# Mutating a minibinder against a Sphingobacteriaceae DUF1018 domain-containing protein

The target was a DUF1018 domain-containing protein from Sphingobacteriaceae.

Target sequence: MIHSTKKQNAMIGYLLNRLKVDSETKEELIYTYSDGRTTHISQLTGTEAAAVIQMLVNGAKLPETAASRMRRKILSLAHELGWKTTEKNAAGKYKVDIKRVNNWCKQYGYLHKPLDEYTADELPRLVTQFENMYRKHLNAM

Starting binder sequence: SPMTRAERRVALALVAALGLVEASRRAPGDERESPDEIVAEVAEMVPFTPEERAFFERAHEDEALRDRLPRGLD

Structure prediction before any mutation:
Amino acid sequence: MIHSTKKQNAMIGYLLNRLKVDSETKEELIYTYSDGRTTHISQLTGTEAAAVIQMLVNGAKLPETAASRMRRKILSLAHELGWKTTEKNAAGKYKVDIKRVNNWCKQYGYLHKPLDEYTADELPRLVTQFENMYRKHLNAM
Amino acid sequence: SPMTRAERRVALALVAALGLVEASRRAPGDERESPDEIVAEVAEMVPFTPEERAFFERAHEDEALRDRLPRGLD
Repeated sequence: MIHSTKKQNAMIGYLLNRLKVDSETKEELIYTYSDGRTTHISQLTGTEAAAVIQMLVNGAKLPETAASRMRRKILSLAHELGWKTTEKNAAGKYKVDIKRVNNWCKQYGYLHKPLDEYTADELPRLVTQFENMYRKHLNAM
Repeated sequence: SPMTRAERRVALALVAALGLVEASRRAPGDERESPDEIVAEVAEMVPFTPEERAFFERAHEDEALRDRLPRGLD
């Protein structure tokens, strides 16, 4: 495994700061791009860091807080469903199982692609779809 | 007139490059890089179109052009 370079790490840090990404969103982003392995920039592979840089540079054009809020809503519901990692993170919390969320989005999500590939215009329908699945799980008790 | 998508991408990369230049100036002498080297490295990290890359490299060296780019998003 080849880890991200010091320059890639710094680049990501400066971009996140310029885009005013809060720490919780940053952790979710890194967790998503590492396929559930880490929330720390320095623990990304070089390939993952390059993908994050590409996404952050394109993010200057991406929709505002609404898209981030909708993605966080889906992750929050997944957490409530018990879609959590089996190991605690450094903060002592179980994180959402992002692999499972992405697999659901690919298999059942109406555009059949990972969560981070849904645009702001595409996210509202995905949120509704996930909420309906969540409610069915609650009612199946 | 409002910035194009390409101009916003270039401006964001310039902010990052300037941060890296400042960090390099604080590094031990054997780890220092020239601003031109850092600009080249940032241009390699960002998937620019050829037009964006040319603009990024020119804007870094052109003080008047750099001052016209917005430093914030939107």

Every structure here, and every gain, loss or tie, was computed rather than measured.

## 1. Ala23 to Gly

Mutating Ala23 to Gly in the binder's first helix gave a poorer predicted binder than the starting design, which remained the incumbent. Ala23 had only grazed target Tyr14, and the variant could not be placed reliably on the target. So faint a contact explained little, though glycine's flexibility may have destabilized the helix.

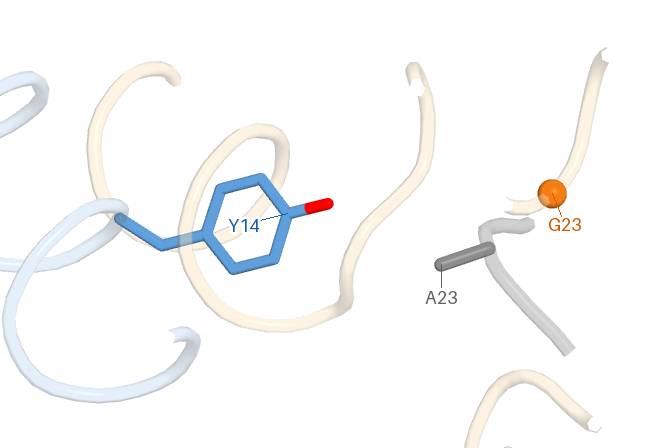
Ala23 to Gly is overlaid on the incumbent's pose, with the old side chain in gray, the new residue in orange and target Tyr14 in blue. Only one of the repeated predictions is pictured each time, with dashes for its possible hydrogen bonds; some don't hold up in repeat predictions, and the text doesn't count them.

## 2. Glu33 to Trp and Val46 to Phe

Together, Glu33 to Trp in a binder loop and Val46 to Phe in helix 2 were predicted to be harmful. Glu33 had formed a salt bridge with target Lys7, while Val46 had rested against target Val57. The variant's binding position was uncertain. Losing the charge or crowding a valine-sized space could each have been responsible.

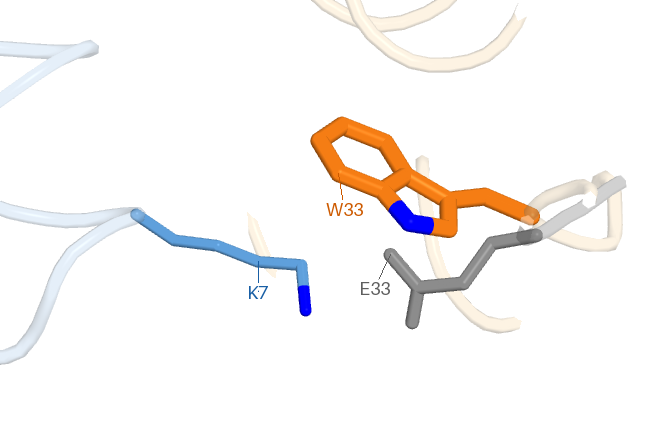
Glu33 to Trp is shown near target Lys7, overlaid on the incumbent's pose.

## 3. Gly19 to Arg and Glu41 to Ile

The variant with Gly19 to Arg in helix 1 and Glu41 to Ile in helix 2 was a poorer predicted binder. Gly19's backbone had hydrogen-bonded to target Tyr14, and Glu41 had both packed against and formed a salt bridge with target Lys7. No dependable complex emerged. Isoleucine could not supply that bridge, and arginine may have obstructed the tyrosine, but the two effects were not separated.

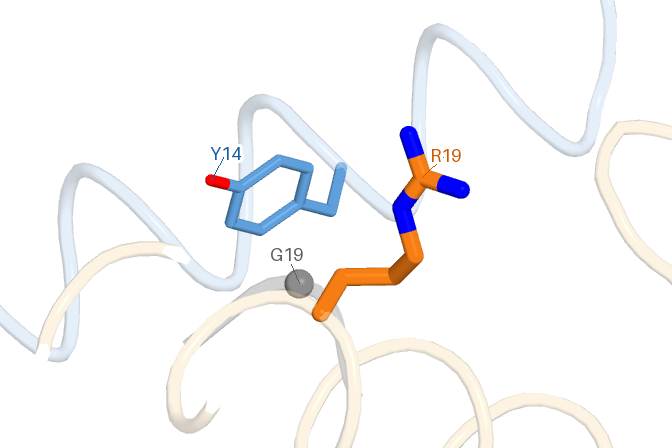
Gly19 to Arg is superimposed on the incumbent's pose beside target Tyr14.

## 4. Arg8 to Ser and Leu12 to Val

Arg8 to Ser and Leu12 to Val, both in binder helix 1, were predicted to be harmful as a pair. Arg8 had no consistent partner, whereas Leu12 had nestled among target Leu15, Arg18, Leu19 and Val57. A shorter valine plausibly underfilled this largely nonpolar patch, although the new contacts were uncertain and the serine may also have mattered.

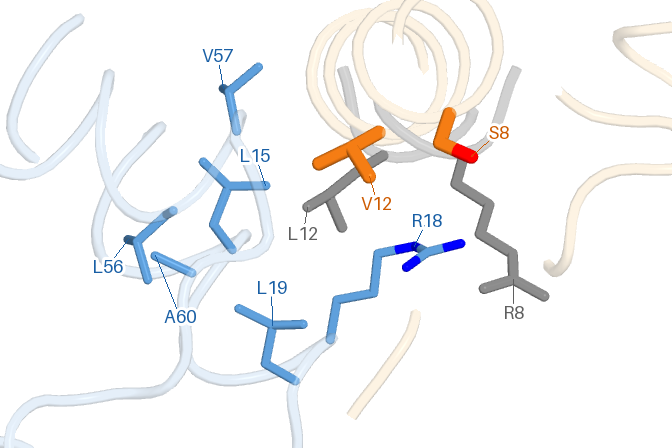
Leu12 to Val and Arg8 to Ser are shown with target Leu15, Arg18, Leu19, Leu56, Val57 and Ala60.

## 5. Val46 to Met

Changing Val46 to Met in binder helix 2 was predicted to be harmless, but it offered no clear gain and was not kept. Valine had packed against target Val57. Flexible, nonpolar methionine might have done a similar job, though the modelled placement was too uncertain to show it.

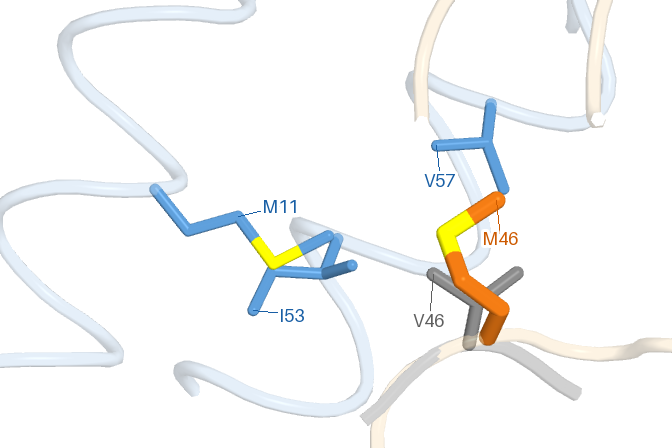
Val46 to Met appears with target Met11, Ile53 and Val57.

## 6. Gly19 to Met and Glu41 to Asp

Combining Gly19 to Met with Glu41 to Asp produced a poorer predicted binder. The original residues had supplied a backbone hydrogen bond to target Tyr14 and a salt bridge to target Lys7, and neither could be assessed in the variant's unsettled complex. Aspartate preserved the negative charge, so added bulk at position 19 was a reasonable but unproven suspect.

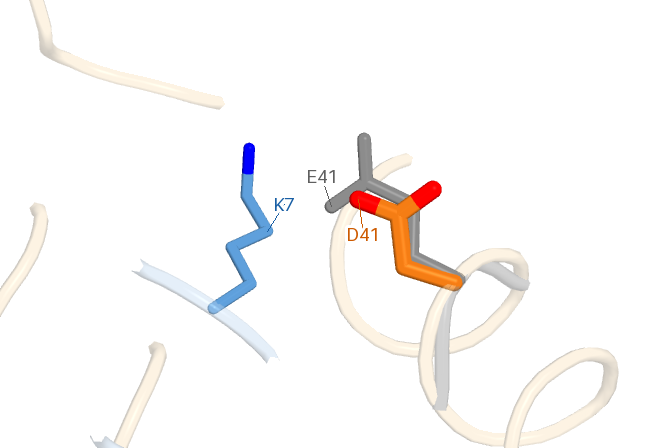
Glu41 to Asp is overlaid on the incumbent's pose near target Lys7.

## 7. Glu41 to Asn

On its own, Glu41 to Asn in binder helix 2 was predicted to be harmful. Asparagine offered a polar amide but no charge to pair with target Lys7. Although the variant had no trustworthy bound arrangement, the result suggested that polarity alone was a poor substitute for an acid here.

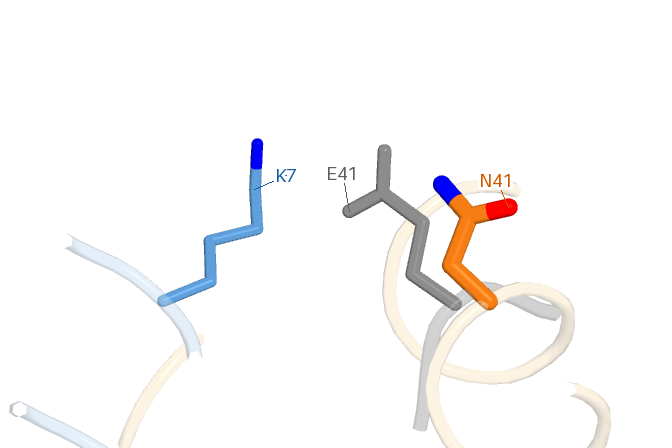
Glu41 to Asn is drawn with target Lys7, using the incumbent's pose.

## 8. Val42 to Ile

Val42 to Ile, in helix 2, made the design a poorer predicted binder. Valine had sat against target Met11, and where isoleucine ended up was unclear. Both side chains were nonpolar and beta-branched, so the likely problem was too little room for one more carbon.

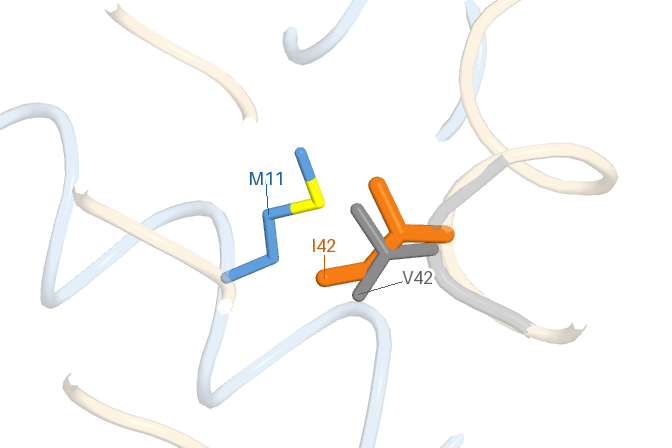
Val42 to Ile is shown beside target Met11.

## 9. Ala16 to Ile and Glu33 to Asp

Pairing Ala16 to Ile in binder helix 1 with Glu33 to Asp in the loop was predicted to be harmful. Ala16 had packed against target Met11, and Glu33 had paired with target Lys7. With no reliable structure for the new complex, isoleucine's bulk and aspartate's shorter reach both remained possible causes.

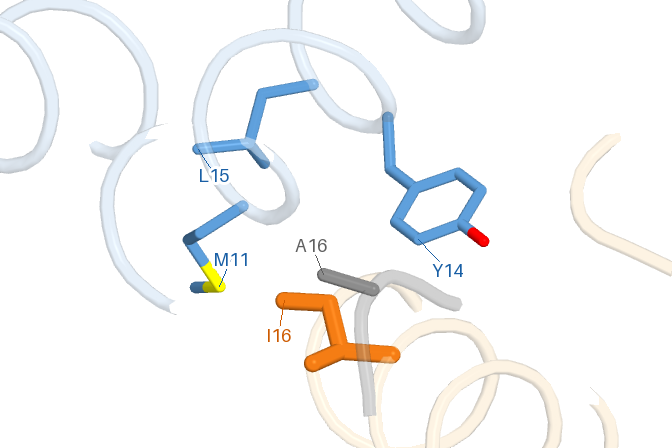
Ala16 to Ile is laid over the incumbent's pose with target Met11, Tyr14 and Leu15.

## 10. Ala16 to Arg

The single mutation Ala16 to Arg yielded a poorer predicted binder. It replaced the methyl group that had touched target Met11 with a long, charged side chain, and the variant found no well-defined position. Arginine was probably too large or too polar for the surface around target Met11, Tyr14 and Leu15.

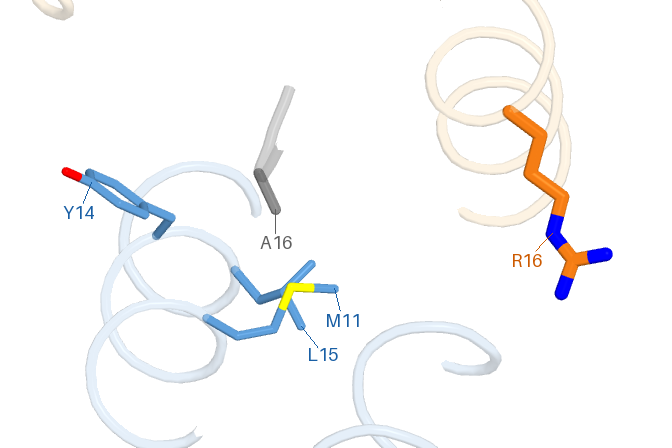
Ala16 to Arg is superimposed on the incumbent's pose among target Met11, Tyr14 and Leu15.

## 11. Glu33 to Tyr

Glu33 to Tyr in the binder loop was predicted to be harmful, leaving the starting design as the incumbent. The new contacts could not be established, but a neutral tyrosine could not have reproduced glutamate's salt bridge with target Lys7. This pointed to a need for negative charge here, consistent with the tryptophan result in variant 2.

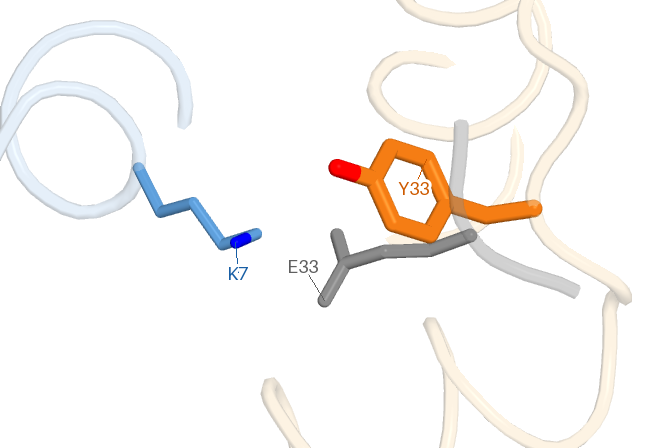
Glu33 to Tyr appears near target Lys7, overlaid on the incumbent's pose.

## 12. Met3 to Leu and Glu41 to Asp

With Met3 to Leu in the N-terminal loop and Glu41 to Asp in helix 2, the design was a far better predicted binder, and it became the incumbent. Asp41 kept both the packing and the salt bridge with target Lys7. Neither methionine nor leucine at position 3 made lasting contact with the target. Elsewhere, binder Ala16 gained packing against target Leu15, and binder Asp74 gained a salt bridge with target Arg18.

The contacts at the mutated positions did not explain so large a gain, and this variant alone could not assign the credit. Asp41 had also appeared in variant 6, which strengthened the suspicion against Met19 there.

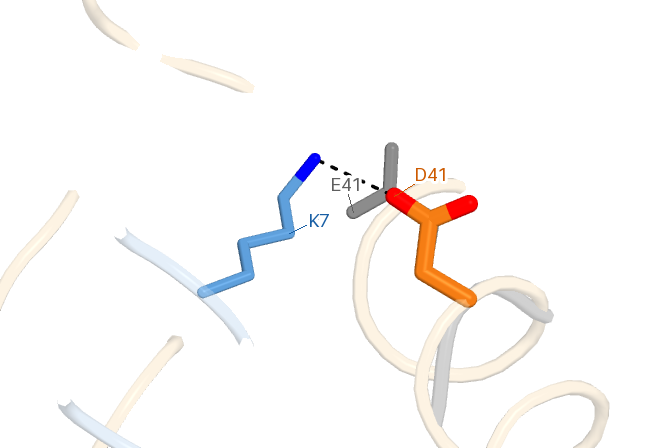
Glu41 to Asp is shown with target Lys7.

## 13. Pro47 to Gly

Pro47 to Gly, in the loop after binder helix 2, was predicted to be helpful and was carried forward. Proline had packed against target Gln54, which glycine only brushed. However, the backbone of binder Met45 now hydrogen-bonded to that glutamine. Binder Arg5 also gained a hydrogen bond to target Asn58, and binder Arg8 gained one to the backbone of target Val57.

In exchange, packing was lost between binder Arg9 and target Val57, and between binder Ala16 and target Leu15. Removing proline's rigid ring may have let the neighboring backbone settle into better hydrogen-bonding geometry.

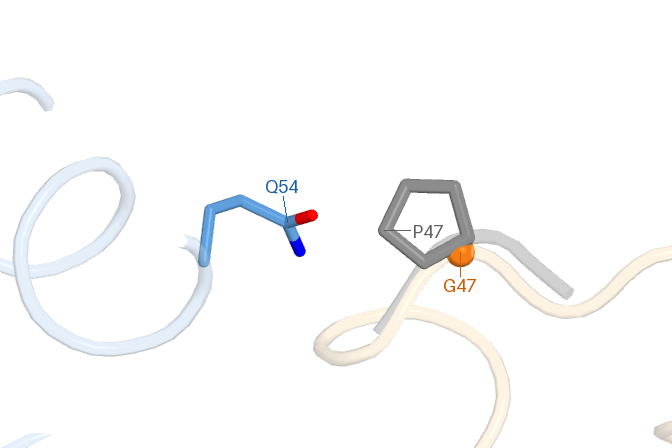
Pro47 to Gly is drawn beside target Gln54.

## 14. Ala16 to Ser and Glu33 to Asp

Adding Ala16 to Ser and Glu33 to Asp gave a poorer predicted binder than the new incumbent. Ser16 still packed against target Met11, and Asp33 still bridged to target Lys7. The losses lay at the binder's C terminus, where Leu73's packing and Asp74's salt bridge with target Arg18 both disappeared.

A hydroxyl on a nonpolar surface, or a shorter acid reaching for the lysine, could have shifted the binder. Neither mutation was tested alone.

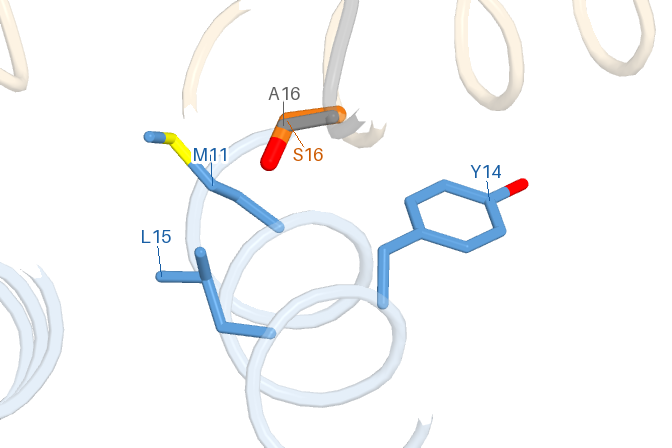
Ala16 to Ser appears with target Met11, Tyr14 and Leu15.

## 15. Asp41 to Glu

Reverting binder Asp41 to Glu was predicted to be roughly neutral, so the incumbent kept aspartate. Either acid packed against target Lys7 and formed the salt bridge, although with glutamate, binder Leu20 and Met45 lost their packing against that lysine.

Set beside the asparagine result, this suggested that charge mattered more than length at position 41. It also hinted that Leu3 had contributed much of the gain in variant 12, with the caveat that Gly47 was now present too.

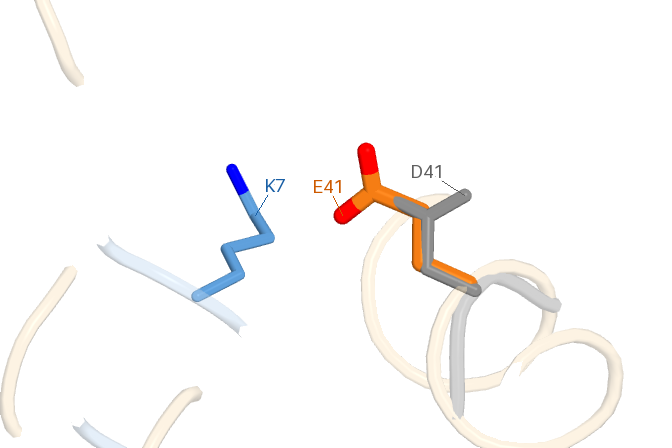
Asp41 to Glu is shown next to target Lys7.

## 16. Phe48 to Leu and Pro70 to Ile

The variant carrying Phe48 to Leu in a loop and Pro70 to Ile in helix 4 was a better predicted binder, and both mutations joined the incumbent. Position 48 had no persistent target contact before or after, and position 70 kept its backbone hydrogen bond to target Arg18. The new contact was elsewhere, between binder Val15 and target Tyr14.

Altered packing within the binder, or the removal of a proline from a helix, might have adjusted the binding face. The contacts did not reveal which mutation mattered.

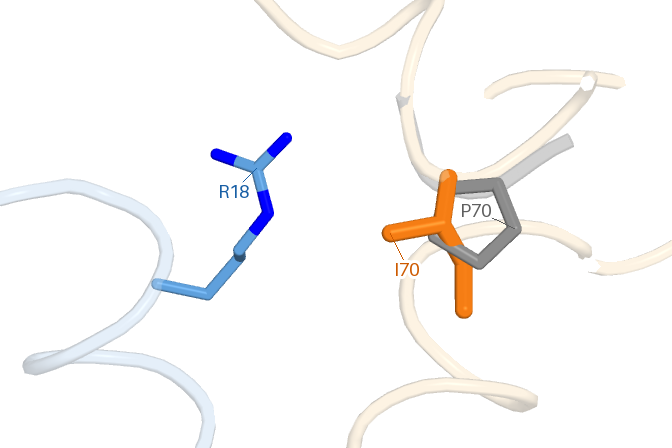
Pro70 to Ile is drawn with target Arg18.

## 17. Val15 to Ala

Trimming Val15 to Ala in binder helix 1 was predicted to be harmful. Valine had packed against both Tyr14 and Arg18 of the target, whereas alanine reached only the arginine. Binder Ile70 picked up packing against that arginine, but this apparently did not make up for losing the aromatic contact.

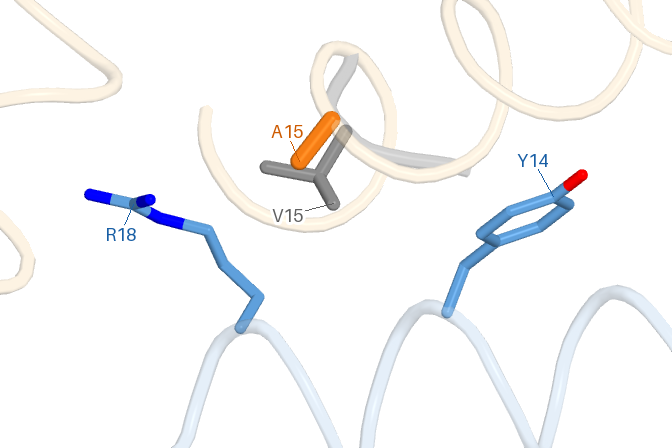
Val15 to Ala is shown with target Tyr14 and Arg18.

## 18. Asp36 to Ser

Asp36 to Ser in binder helix 2 was predicted to be harmless, and the incumbent stayed unchanged. Neither residue engaged the target consistently, which probably explained why this acid was more dispensable than those facing target Lys7.

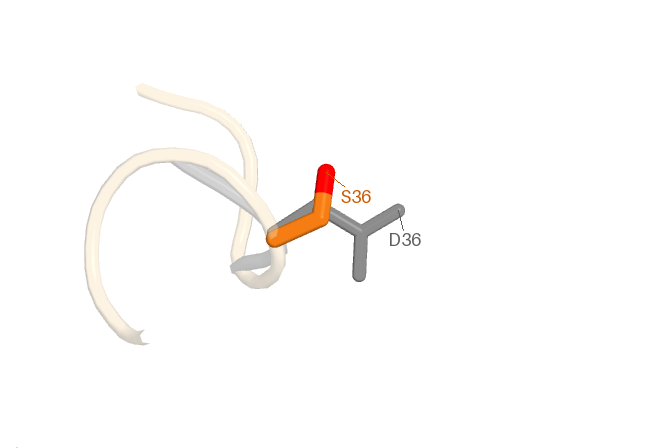
Asp36 to Ser is shown with no target residue near enough to draw.

## The final design and what the target favored

The best design was variant 16, a far better predicted binder than the start, with a confidently modelled interface. It carried Met3 to Leu, Glu41 to Asp, Pro47 to Gly, Phe48 to Leu and Pro70 to Ile.

Final binder sequence: SPLTRAERRVALALVAALGLVEASRRAPGDERESPDEIVADVAEMVGLTPEERAFFERAHEDEALRDRLIRGLD

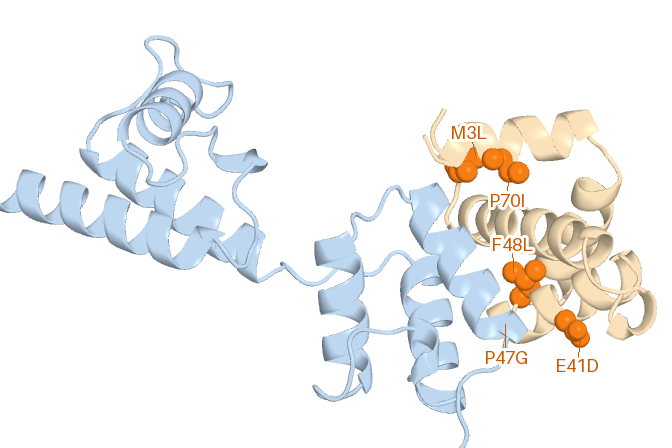
The whole final complex is shown with the target in pale blue, the binder in pale orange and the side chains that differ from the start as orange spheres.

The predictions favored a closely fitted nonpolar face on binder helix 1. Leu12 covered target Leu15, Leu19 and Val57, while Val15 spanned target Tyr14 and Arg18. Leu20 lay against target Lys7 and Tyr14. Small residues appeared to suit the positions between them, with Ala16 against target Met11 and Gly19 offering its backbone to target Tyr14. On helix 2, Met45 covered target Lys7, Gln8 and Met11, and Val46 met target Val57, with methionine tolerated in its place.

Around that face, the models favored complementary charges and hydrogen bonds. Target Lys7 paired with binder Glu33 and with either acid at position 41. Target Arg18 was held by the binder's Ile70 backbone, Leu73 and Asp74. Target Asn58 hydrogen-bonded to binder Arg5 and Arg9, and target Gln54 to the backbone of binder Met45 and Val46, next to a position 47 where glycine beat proline. Leu3 and Leu48 arrived in improved variants without steady target contacts, so positions off the interface may have mattered too.

The predictions argued against neutral replacements for the acids at binder positions 33 and 41, arginine at 16, isoleucine at 42, alanine at 15 and glycine at 23. With less certainty, because the mutations came in pairs, they also disfavored shortening Leu12, enlarging Gly19, and placing isoleucine or serine at 16, aspartate at 33 or phenylalanine at 46.